# Designing a nanobody against archaeal ribosomal protein eS17

The target is the archaeal small ribosomal subunit protein eS17: MGNVKPAYIKRLALELLEKFPDEFSKDFEKNKVLVTKLSTISTKNIRNRVAGYITRIVEDRKKENEEES

The starting binder is a nanobody, numbered sequentially along its chain: ELQLVESGGGLVQAGGSLTVSCAASGRNFSSFNLGWSRQAPGKERELVAGISSRGRTYYADSVKGRFTISRDNAKNTLYLQMNSLKPEDTAMYYCAATVAGRIRDLRLDDFLYWGQGTQVTVSG

Folding the sequences together gives this model.
């Protein structure tokens, strides 16, 4: 398996989250299962990295939505 | 999926003002964080302004105090008001959208959707 650039992982995570905005949460373990179920990504390491990024995005969105003006 | 189309570009004199617009089609516009970038000939694209789904804004230092980003969720439209324009502001201006979370932490590679751009040329 070749090296997978962080930008590729980021793009996959953003695409999955956009397609399935209500499925993902801040729970990394649940997100790992969801990435496996909802994608065609064949490599476990890539799926786990994608799930990690999705978890980070969901956490960041919650913080952005909760920040006071 | 979101499709983005910029408009409102043109030729303006230095010191002048111009507003560019970005019309979005698709679902869930109000949930996206949005941004404007620009690219001058021979230069790298740069993010100049961002606005979150909740209305928080970010500006690059080069445009702070001169540019104002805004959004109208009822019309699915993103705006950039550009005042006190300089020849250095001459560029193709692109709108962009993402589901990534923090507007002040956004980078160009965080954006999922991009428009084709509108040209702004500042003479003088």
């Amino acid at each position: 398996m070749g090296n997978v650039k962080p930008a590729y992982i980021k793009r996959l995570a953003l695409e999955l989250l956009e397609k399935f905005p209500d499925e993902f949460s801040k729970d990394f373990e649940k997100n790992k299962v969801l990435v496996t179920k909802l994608s065609t990504i064949s490599t476990k390491n890539i799926r786990n990295r994608v799930a990690g990024y999705i978890t980070r995005i969901v956490e960041d969105r919650k913080k952005e939505n909760e920040e006071e003006s | 999926e979101l499709q983005l189309v910029e408009s409102g570009g043109g030729l303006v004199q230095a010191g002048g003002s111009l507003t560019v617009s970005c019309a979005a089609s698709g679902r869930n516009f109000s949930s996206f964080n949005l941004g404007w970038s620009r690219q001058a000939p021979g230069k790298e694209r740069e993010l100049v302004a961002g606005i979150s789904s909740r209305g928080r804004t970010y500006y690059a230092d080069s445009v702070k105090g001169r540019f104002t980003i805004s959004r109208d969720n009822a019309k699915n439209t993103l705006y950039l008001q550009m005042n006190s324009l300089k020849p250095e502001d001459t560029a193709m201006y692109y709108c962009a959208a993402t589901v990534a979370g923090r507007i002040r932490d956004l980078r160009l590679d965080d954006f999922l959707y991009w428009g084709q751009g509108t040209q702004v040329t500042v003479s003088g």

Every structure and binding outcome below comes from computation, and none has been measured.

## CDR1 beside target Glu18 and Arg61

The first candidate carries the binder mutations Ser31Ala + Phe32Tyr. In the parent sequence, meaning the best design so far, the Ser31 backbone hydrogen-bonds to target Arg61 and Phe32 rests against target Glu18. The pair is predicted to be roughly affinity-neutral and is not kept. Tyr32 hydrogen-bonds to target Glu18 and binder Val99 gains contact with target Leu14, but Ala31 has no lasting partner. The gains and losses may cancel.

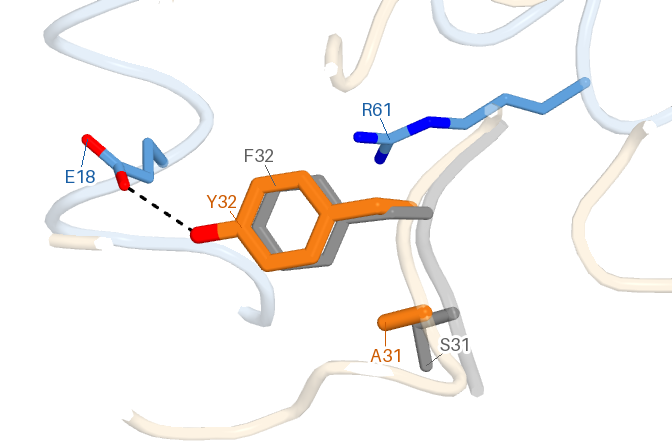
Ser31Ala + Phe32Tyr near target Glu18 and Arg61, with old side chains in gray, new ones in orange and target residues in blue. The close-ups each come from a single predicted structure, whose polar contacts are dashed; a bond that most other predictions lack is treated as absent in the text.

## CDR3 and its neighboring loops along the target helices

Gly101Lys + Leu112Glu puts two charges into CDR3. Gly101 grazes target Ile57, Asp60, Arg61 and Glu64. Leu112 lies against target Leu14, Glu15 and Glu18, with its backbone hydrogen-bonded to target Arg11. With these mutations in place, the target is predicted to be engaged worse than by the parent sequence. No reliable binding arrangement emerges, so there are no new contacts to read. Lysine may crowd the target, or glutamate may be repelled by its acidic neighbors.

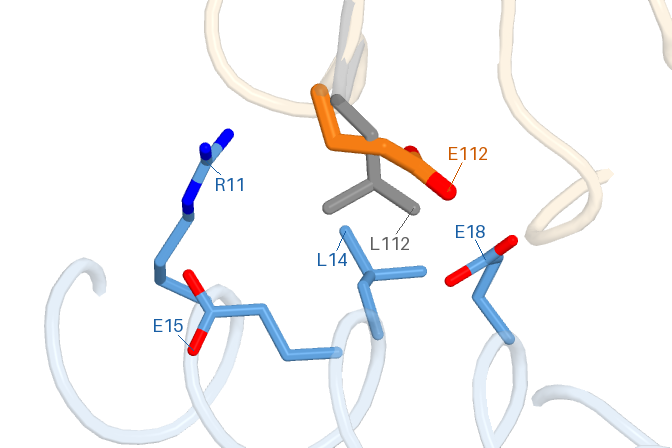
Leu112Glu laid onto the parent's pose, with target Arg11, Leu14, Glu15 and Glu18.

Ser31Met + Ile103Asn replaces the serine whose backbone bonds to target Arg61 and an isoleucine that only brushes target Glu64. The pair weakens predicted binding. The nanobody cannot be placed with confidence, and the parent's contacts do not explain the loss.

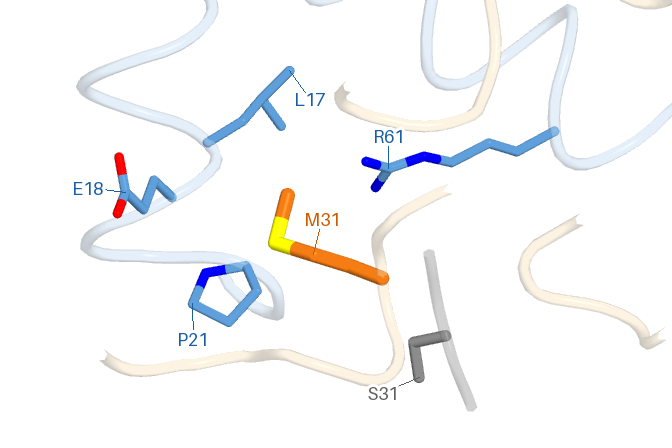
Ser31Met with target Leu17, Glu18, Pro21 and Arg61.

Ser31Asp + Gly101Gln changes two residues near target Arg61, one hydrogen-bonded to it and one just within reach. The combination appears detrimental to modelled binding. Its geometry is uncertain. Glutamine is uncharged, so if position 101 is responsible, size is a likelier problem than charge.

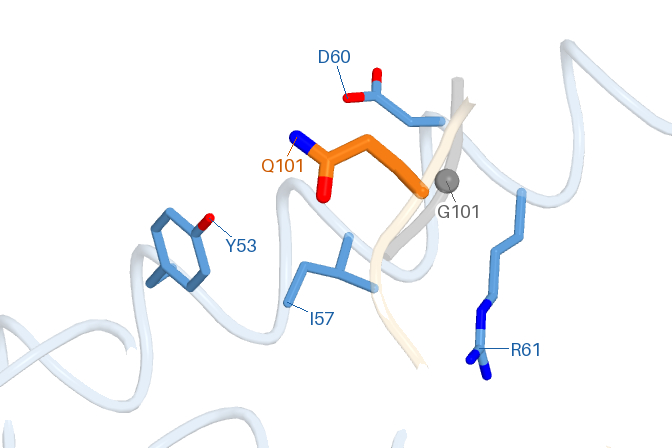
Gly101Gln with target Tyr53, Ile57, Asp60 and Arg61.

Next comes Arg54Asn + Asp110Tyr + Leu112Met. Arg54, in CDR2, leans on target Asn65 and hydrogen-bonds to its backbone. Asp110 forms a salt bridge with target Lys10, and Leu112 covers the patch around target Leu14. The predicted effect is affinity-reducing, and the complex is poorly defined. Methionine preserves hydrophobic character, but tyrosine cannot keep the salt bridge and asparagine lacks arginine's reach, so several causes are possible.

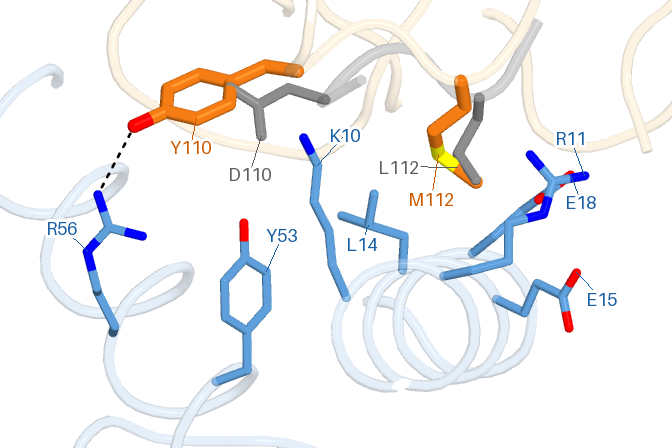
Asp110Tyr + Leu112Met with target Lys10, Arg11, Leu14, Glu15, Glu18, Tyr53 and Arg56.

Gly101Glu + Asp110Gly + Leu112His alters the glycine near target Asp60, the aspartate paired with target Lys10 and the leucine over target Leu14. This candidate is expected to engage the target less well than the parent sequence. It has no dependable pose. Plausibly it suffers from placing an acid among target acids, removing a salt bridge, or making a hydrophobic contact more polar.

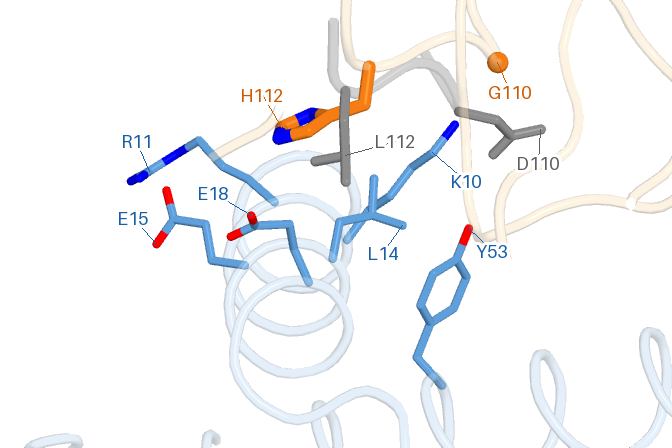
Asp110Gly + Leu112His with target Lys10, Arg11, Leu14, Glu15, Glu18 and Tyr53.

Arg54Met + Gly101Arg replaces the arginine on target Asn65 and the glycine facing target Asp60 and Arg61. The pair weakens computed binding and leaves the nanobody's placement unresolved. Positive, negative and neutral replacements for Gly101 have now all accompanied losses. This suggests a shortage of room, although other mutations are present each time.

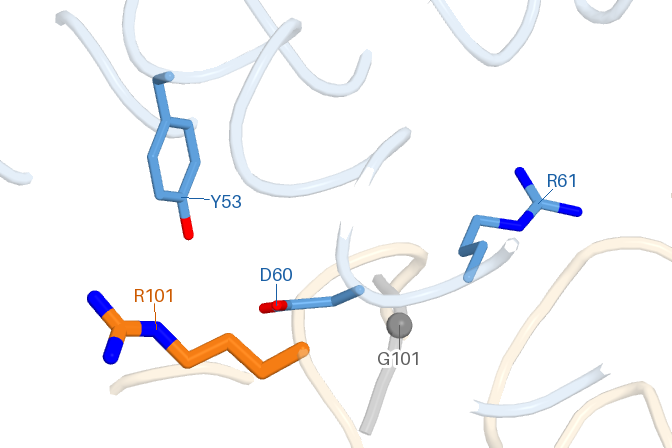
Gly101Arg with target Tyr53, Asp60 and Arg61.

## The loops around target Glu18, Arg61 and Asn65

Phe32Trp + Arg54Tyr + Arg104Lys involves all three loops. Phe32 contacts target Glu18, Arg54 contacts target Asn65, and Arg104 has no consistent partner. The prediction is approximately affinity-neutral, so the starting design remains the parent sequence. Both new rings keep their predecessors' packing partners, and Lys104 stays free. The hydrogen bond to target Asn65 disappears, perhaps offset by a salt bridge from binder Arg56 to target Glu68 and contact between binder Val99 and target Leu14.

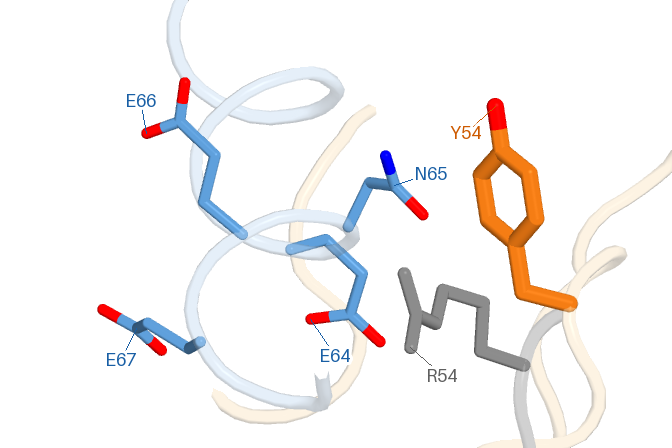
Arg54Tyr with target Glu64, Asn65, Glu66 and Glu67.

Val99Met + Arg102Asn returns to CDR3. Val99 sits against target Leu17 and Glu18, and its backbone bonds to target Arg61. Arg102 touches target Asp60 and forms a salt bridge with target Glu67, but also lies near the like charge of target Lys63. With these mutations in place, predicted engagement is far better, and this candidate becomes the parent sequence.

Met99 keeps valine's partners, while Asn102 only skims target Asp60 and Glu64. Hydrogen bonds appear from binder Asn28 to the backbone of target Glu18 and from binder Ser53 to target Arg61, though binder Ser52 loses its packing against target Glu64. The longer methionine may fill the space by target Leu17 better, and relief from repulsion may outweigh the lost salt bridge. Neither mutation can be credited alone.

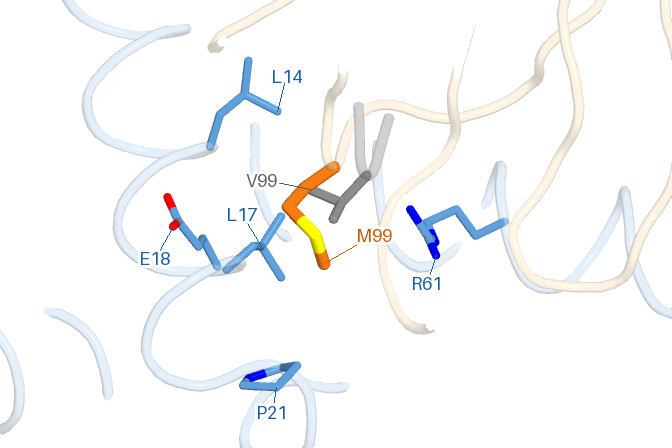
Val99Met with target Leu14, Leu17, Glu18, Pro21 and Arg61.

Phe32Tyr + Tyr58Thr changes the ring against target Glu18 and a CDR2 residue with no stable target contact. The pair weakens predicted binding and is set aside. Tyr32 keeps the packing and adds a hydrogen bond to target Glu18, but binder Asn28 loses its bond to that residue's backbone. Thr58 gains no partner. This exchange of hydrogen bonds does not clearly explain the decline.

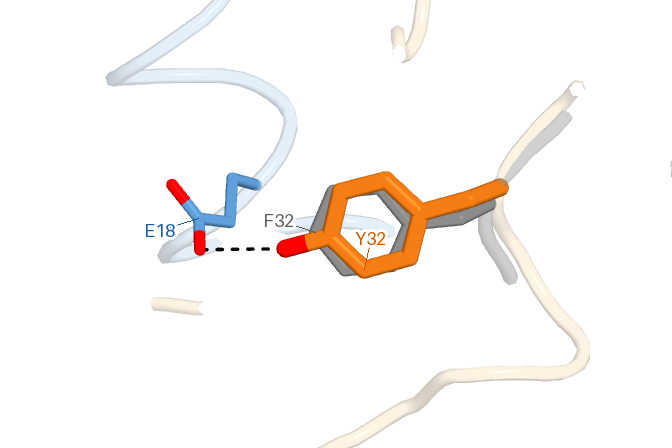
Phe32Tyr with target Glu18.

Asn33Glu + Gly101Ile replaces two residues in light contact: Asn33 with target Arg61 and Glu64, and Gly101 with target Ile57, Asp60 and Arg61. The pair appears strongly detrimental to predicted binding. No trustworthy complex results. A branched side chain may not fit where glycine sits, and Glu33 could also be repelled by target Glu64.

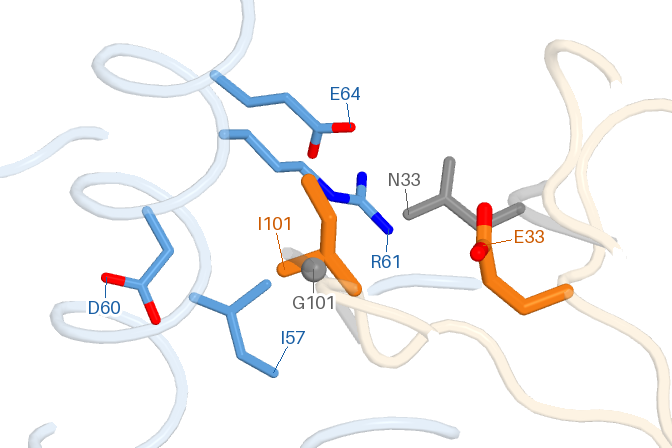
Asn33Glu + Gly101Ile with target Ile57, Asp60, Arg61 and Glu64.

In Ser31Ile + Phe32Tyr + Tyr58Thr, the outgoing serine bonds through its backbone to target Arg61, the phenylalanine lies on target Glu18, and Tyr58 has no regular partner. The set is predicted to be affinity-enhancing, and all three mutations enter the parent sequence.

Ile31 keeps the backbone bond and adds packing against target Pro21. Tyr32 again rests on and hydrogen-bonds to target Glu18, the binder's Asn28 bond is again lost, and binder Asn102 settles against target Asp60. Because Phe32Tyr + Tyr58Thr alone loses to the same parent, Ser31Ile accounts for the difference, probably through its nonpolar contact with the proline ring. Hydrophobicity is no guarantee, however, since methionine here accompanies a loss when paired with Ile103Asn.

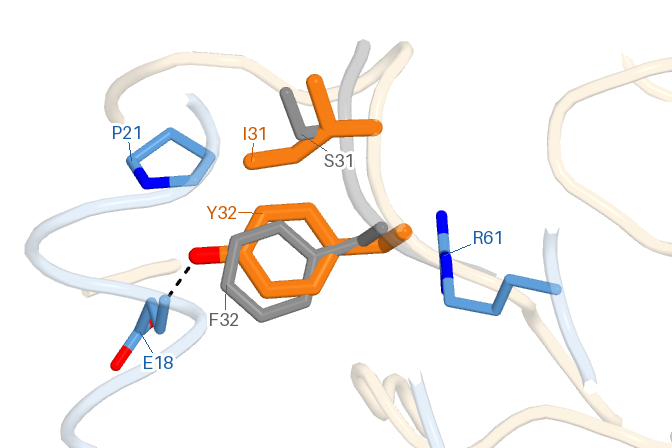
Ser31Ile + Phe32Tyr with target Glu18, Pro21 and Arg61.

## CDR3 across the charged surfaces near target Lys10 and Asp60

Asn102Ser + Asp109Glu + Leu112Arg lies wholly within CDR3. Asn102 touches target Asp60, and Asp109 forms a salt bridge with target Lys10. Leu112 covers target Leu14 and Glu18 while its backbone bonds to target Arg11. With these mutations, the target is predicted to be engaged far worse than by the parent sequence.

Arg112 keeps leucine's packing partners and forms salt bridges with target Glu15 and Glu18, and binder Arg104 pairs with target Glu67. However, the bond to target Arg11 goes, as do those from binder Glu1 and Tyr32 to target Glu18. Glu109 holds target Lys10 only by a backbone hydrogen bond, and Ser102 scarcely reaches the target. The new salt bridges apparently cannot repay what is lost, perhaps because charged groups must shed water to pair.

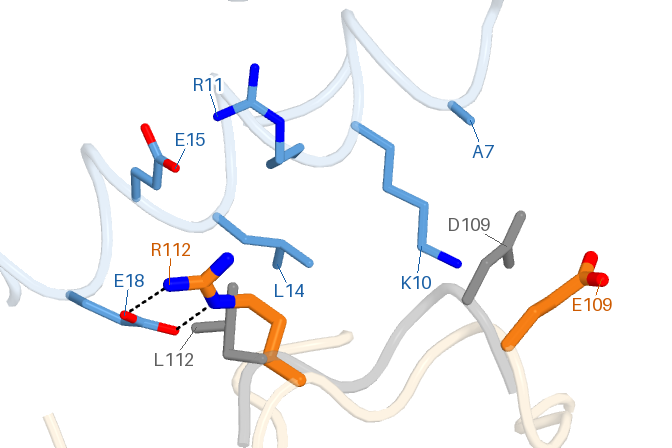
Asp109Glu + Leu112Arg with target Ala7, Lys10, Arg11, Leu14, Glu15 and Glu18.

Met99Ile + Gly101Lys + Ile103Ala changes the first half of CDR3. Met99 contacts target Leu17, Glu18 and Arg61, and Gly101 skims the helix around target Asp60. In this parent, Ile103 lies against target Glu64 and makes a backbone hydrogen bond to it. The set greatly weakens predicted binding, leaving no credible pose. Crowding at 101 is again plausible, as is reduced packing from the shorter reach at 99 and 103.

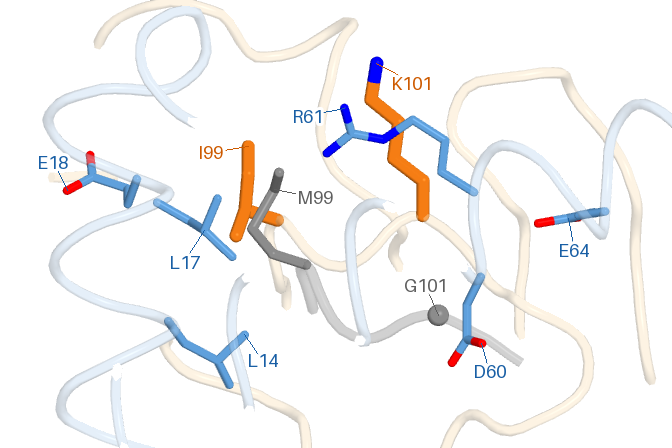
Met99Ile + Gly101Lys with target Leu14, Leu17, Glu18, Asp60, Arg61 and Glu64.

Arg54Leu + Gly101Asp replaces the arginine resting on target Asn65 and the glycine near target Asp60 and Glu64. The pair appears highly detrimental to modelled binding. The binding geometry is undetermined. Position 54 accepts tyrosine in an earlier candidate, so suspicion falls more on Asp101, which adds bulk and negative charge beside target acids.

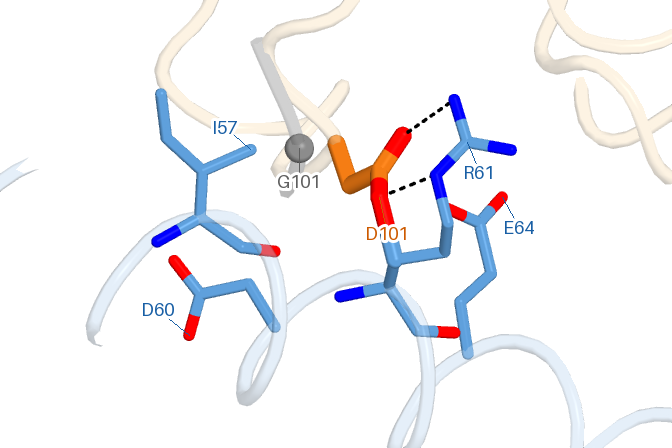
Gly101Asp with target Ile57, Asp60, Arg61 and Glu64.

Ile31Phe + Asn102Trp + Leu112Tyr introduces three aromatic residues. Ile31 contacts target Pro21 and Arg61, Asn102 contacts target Asp60, and Leu112 contacts target Arg11, Leu14 and Glu18. The computed effect is strongly affinity-reducing. No convincing complex is found. The rings may be too large for these sites, but their separate effects are unknown.

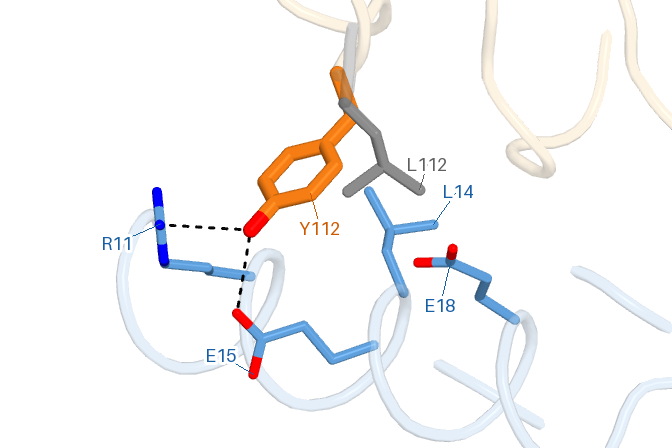
Leu112Tyr with target Arg11, Leu14, Glu15 and Glu18.

Asp109Gly + Tyr113Arg replaces an aspartate salt-bridged to target Lys10 and a tyrosine that lies against and hydrogen-bonds to target Glu18. With the pair in place, the target is predicted to be engaged better than by the parent sequence, and both mutations are kept.

Arg113 forms a salt bridge with target Glu18, despite lying near the positive target Arg11. Gly109 hardly meets target Lys10, but binder Asp110 still pairs with that lysine. Binder Leu112 regains contact with target Glu15, while binder Glu1 loses its bond to target Glu18. The new charge pair may be worth more than the one removed, or glycine may let the loop settle better. The two effects are not separated.

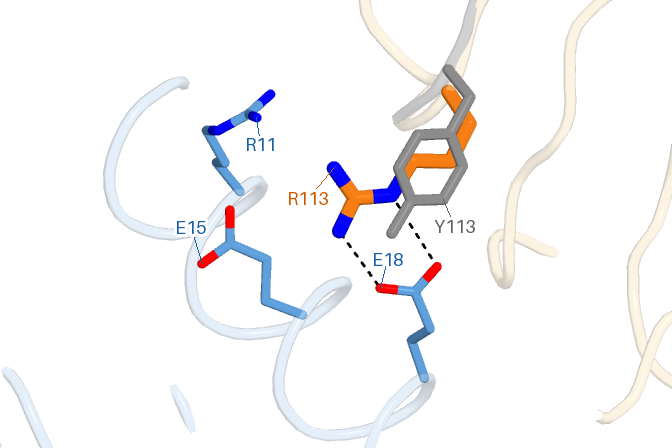
Tyr113Arg with target Arg11, Glu15 and Glu18.

## The whole interface

The best design overall carries Ser31Ile + Phe32Tyr + Tyr58Thr + Val99Met + Arg102Asn + Asp109Gly + Tyr113Arg. It is predicted to bind far better than the start, through a confidently modelled interface.

Its sequence is: ELQLVESGGGLVQAGGSLTVSCAASGRNFSIYNLGWSRQAPGKERELVAGISSRGRTTYADSVKGRFTISRDNAKNTLYLQMNSLKPEDTAMYYCAATMAGNIRDLRLGDFLRWGQGTQVTVSG

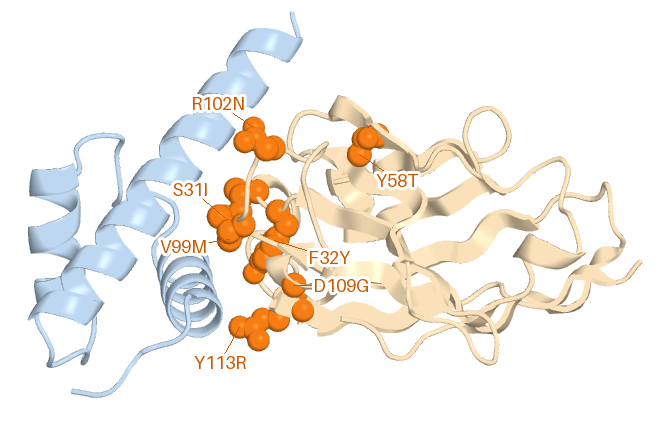
The final complex, with the target in pale blue, the binder in pale orange and side chains that differ from the start as orange spheres.

The predictions favor medium-sized nonpolar side chains along the target stretch from Leu14 to Pro21: binder Leu112 on target Leu14, Met99 on target Leu17 and Ile31 on target Pro21. Only the benefit of Ile31 is isolated. Target Glu18 suits an aromatic residue at binder position 32 and arginine at 113, the latter seen together with Gly109. Binder Asp110 supplies the acid for target Lys10.

Along the target helix from Ile57 to Glu68, the favored design holds Arg61 with hydrogen bonds from binder Ser53 and the backbones of positions 31 and 99. It places neutral Asn102 on target Asp60, Ile103 on target Glu64, and CDR2 against target Asn65 and Glu68.

The predictions argue against adding a side chain at binder position 101 or replacing Leu112 or Asp110. Every candidate that does so fares worse, though always with other mutations present. They also discourage adding salt bridges at the expense of established hydrogen bonds and packing.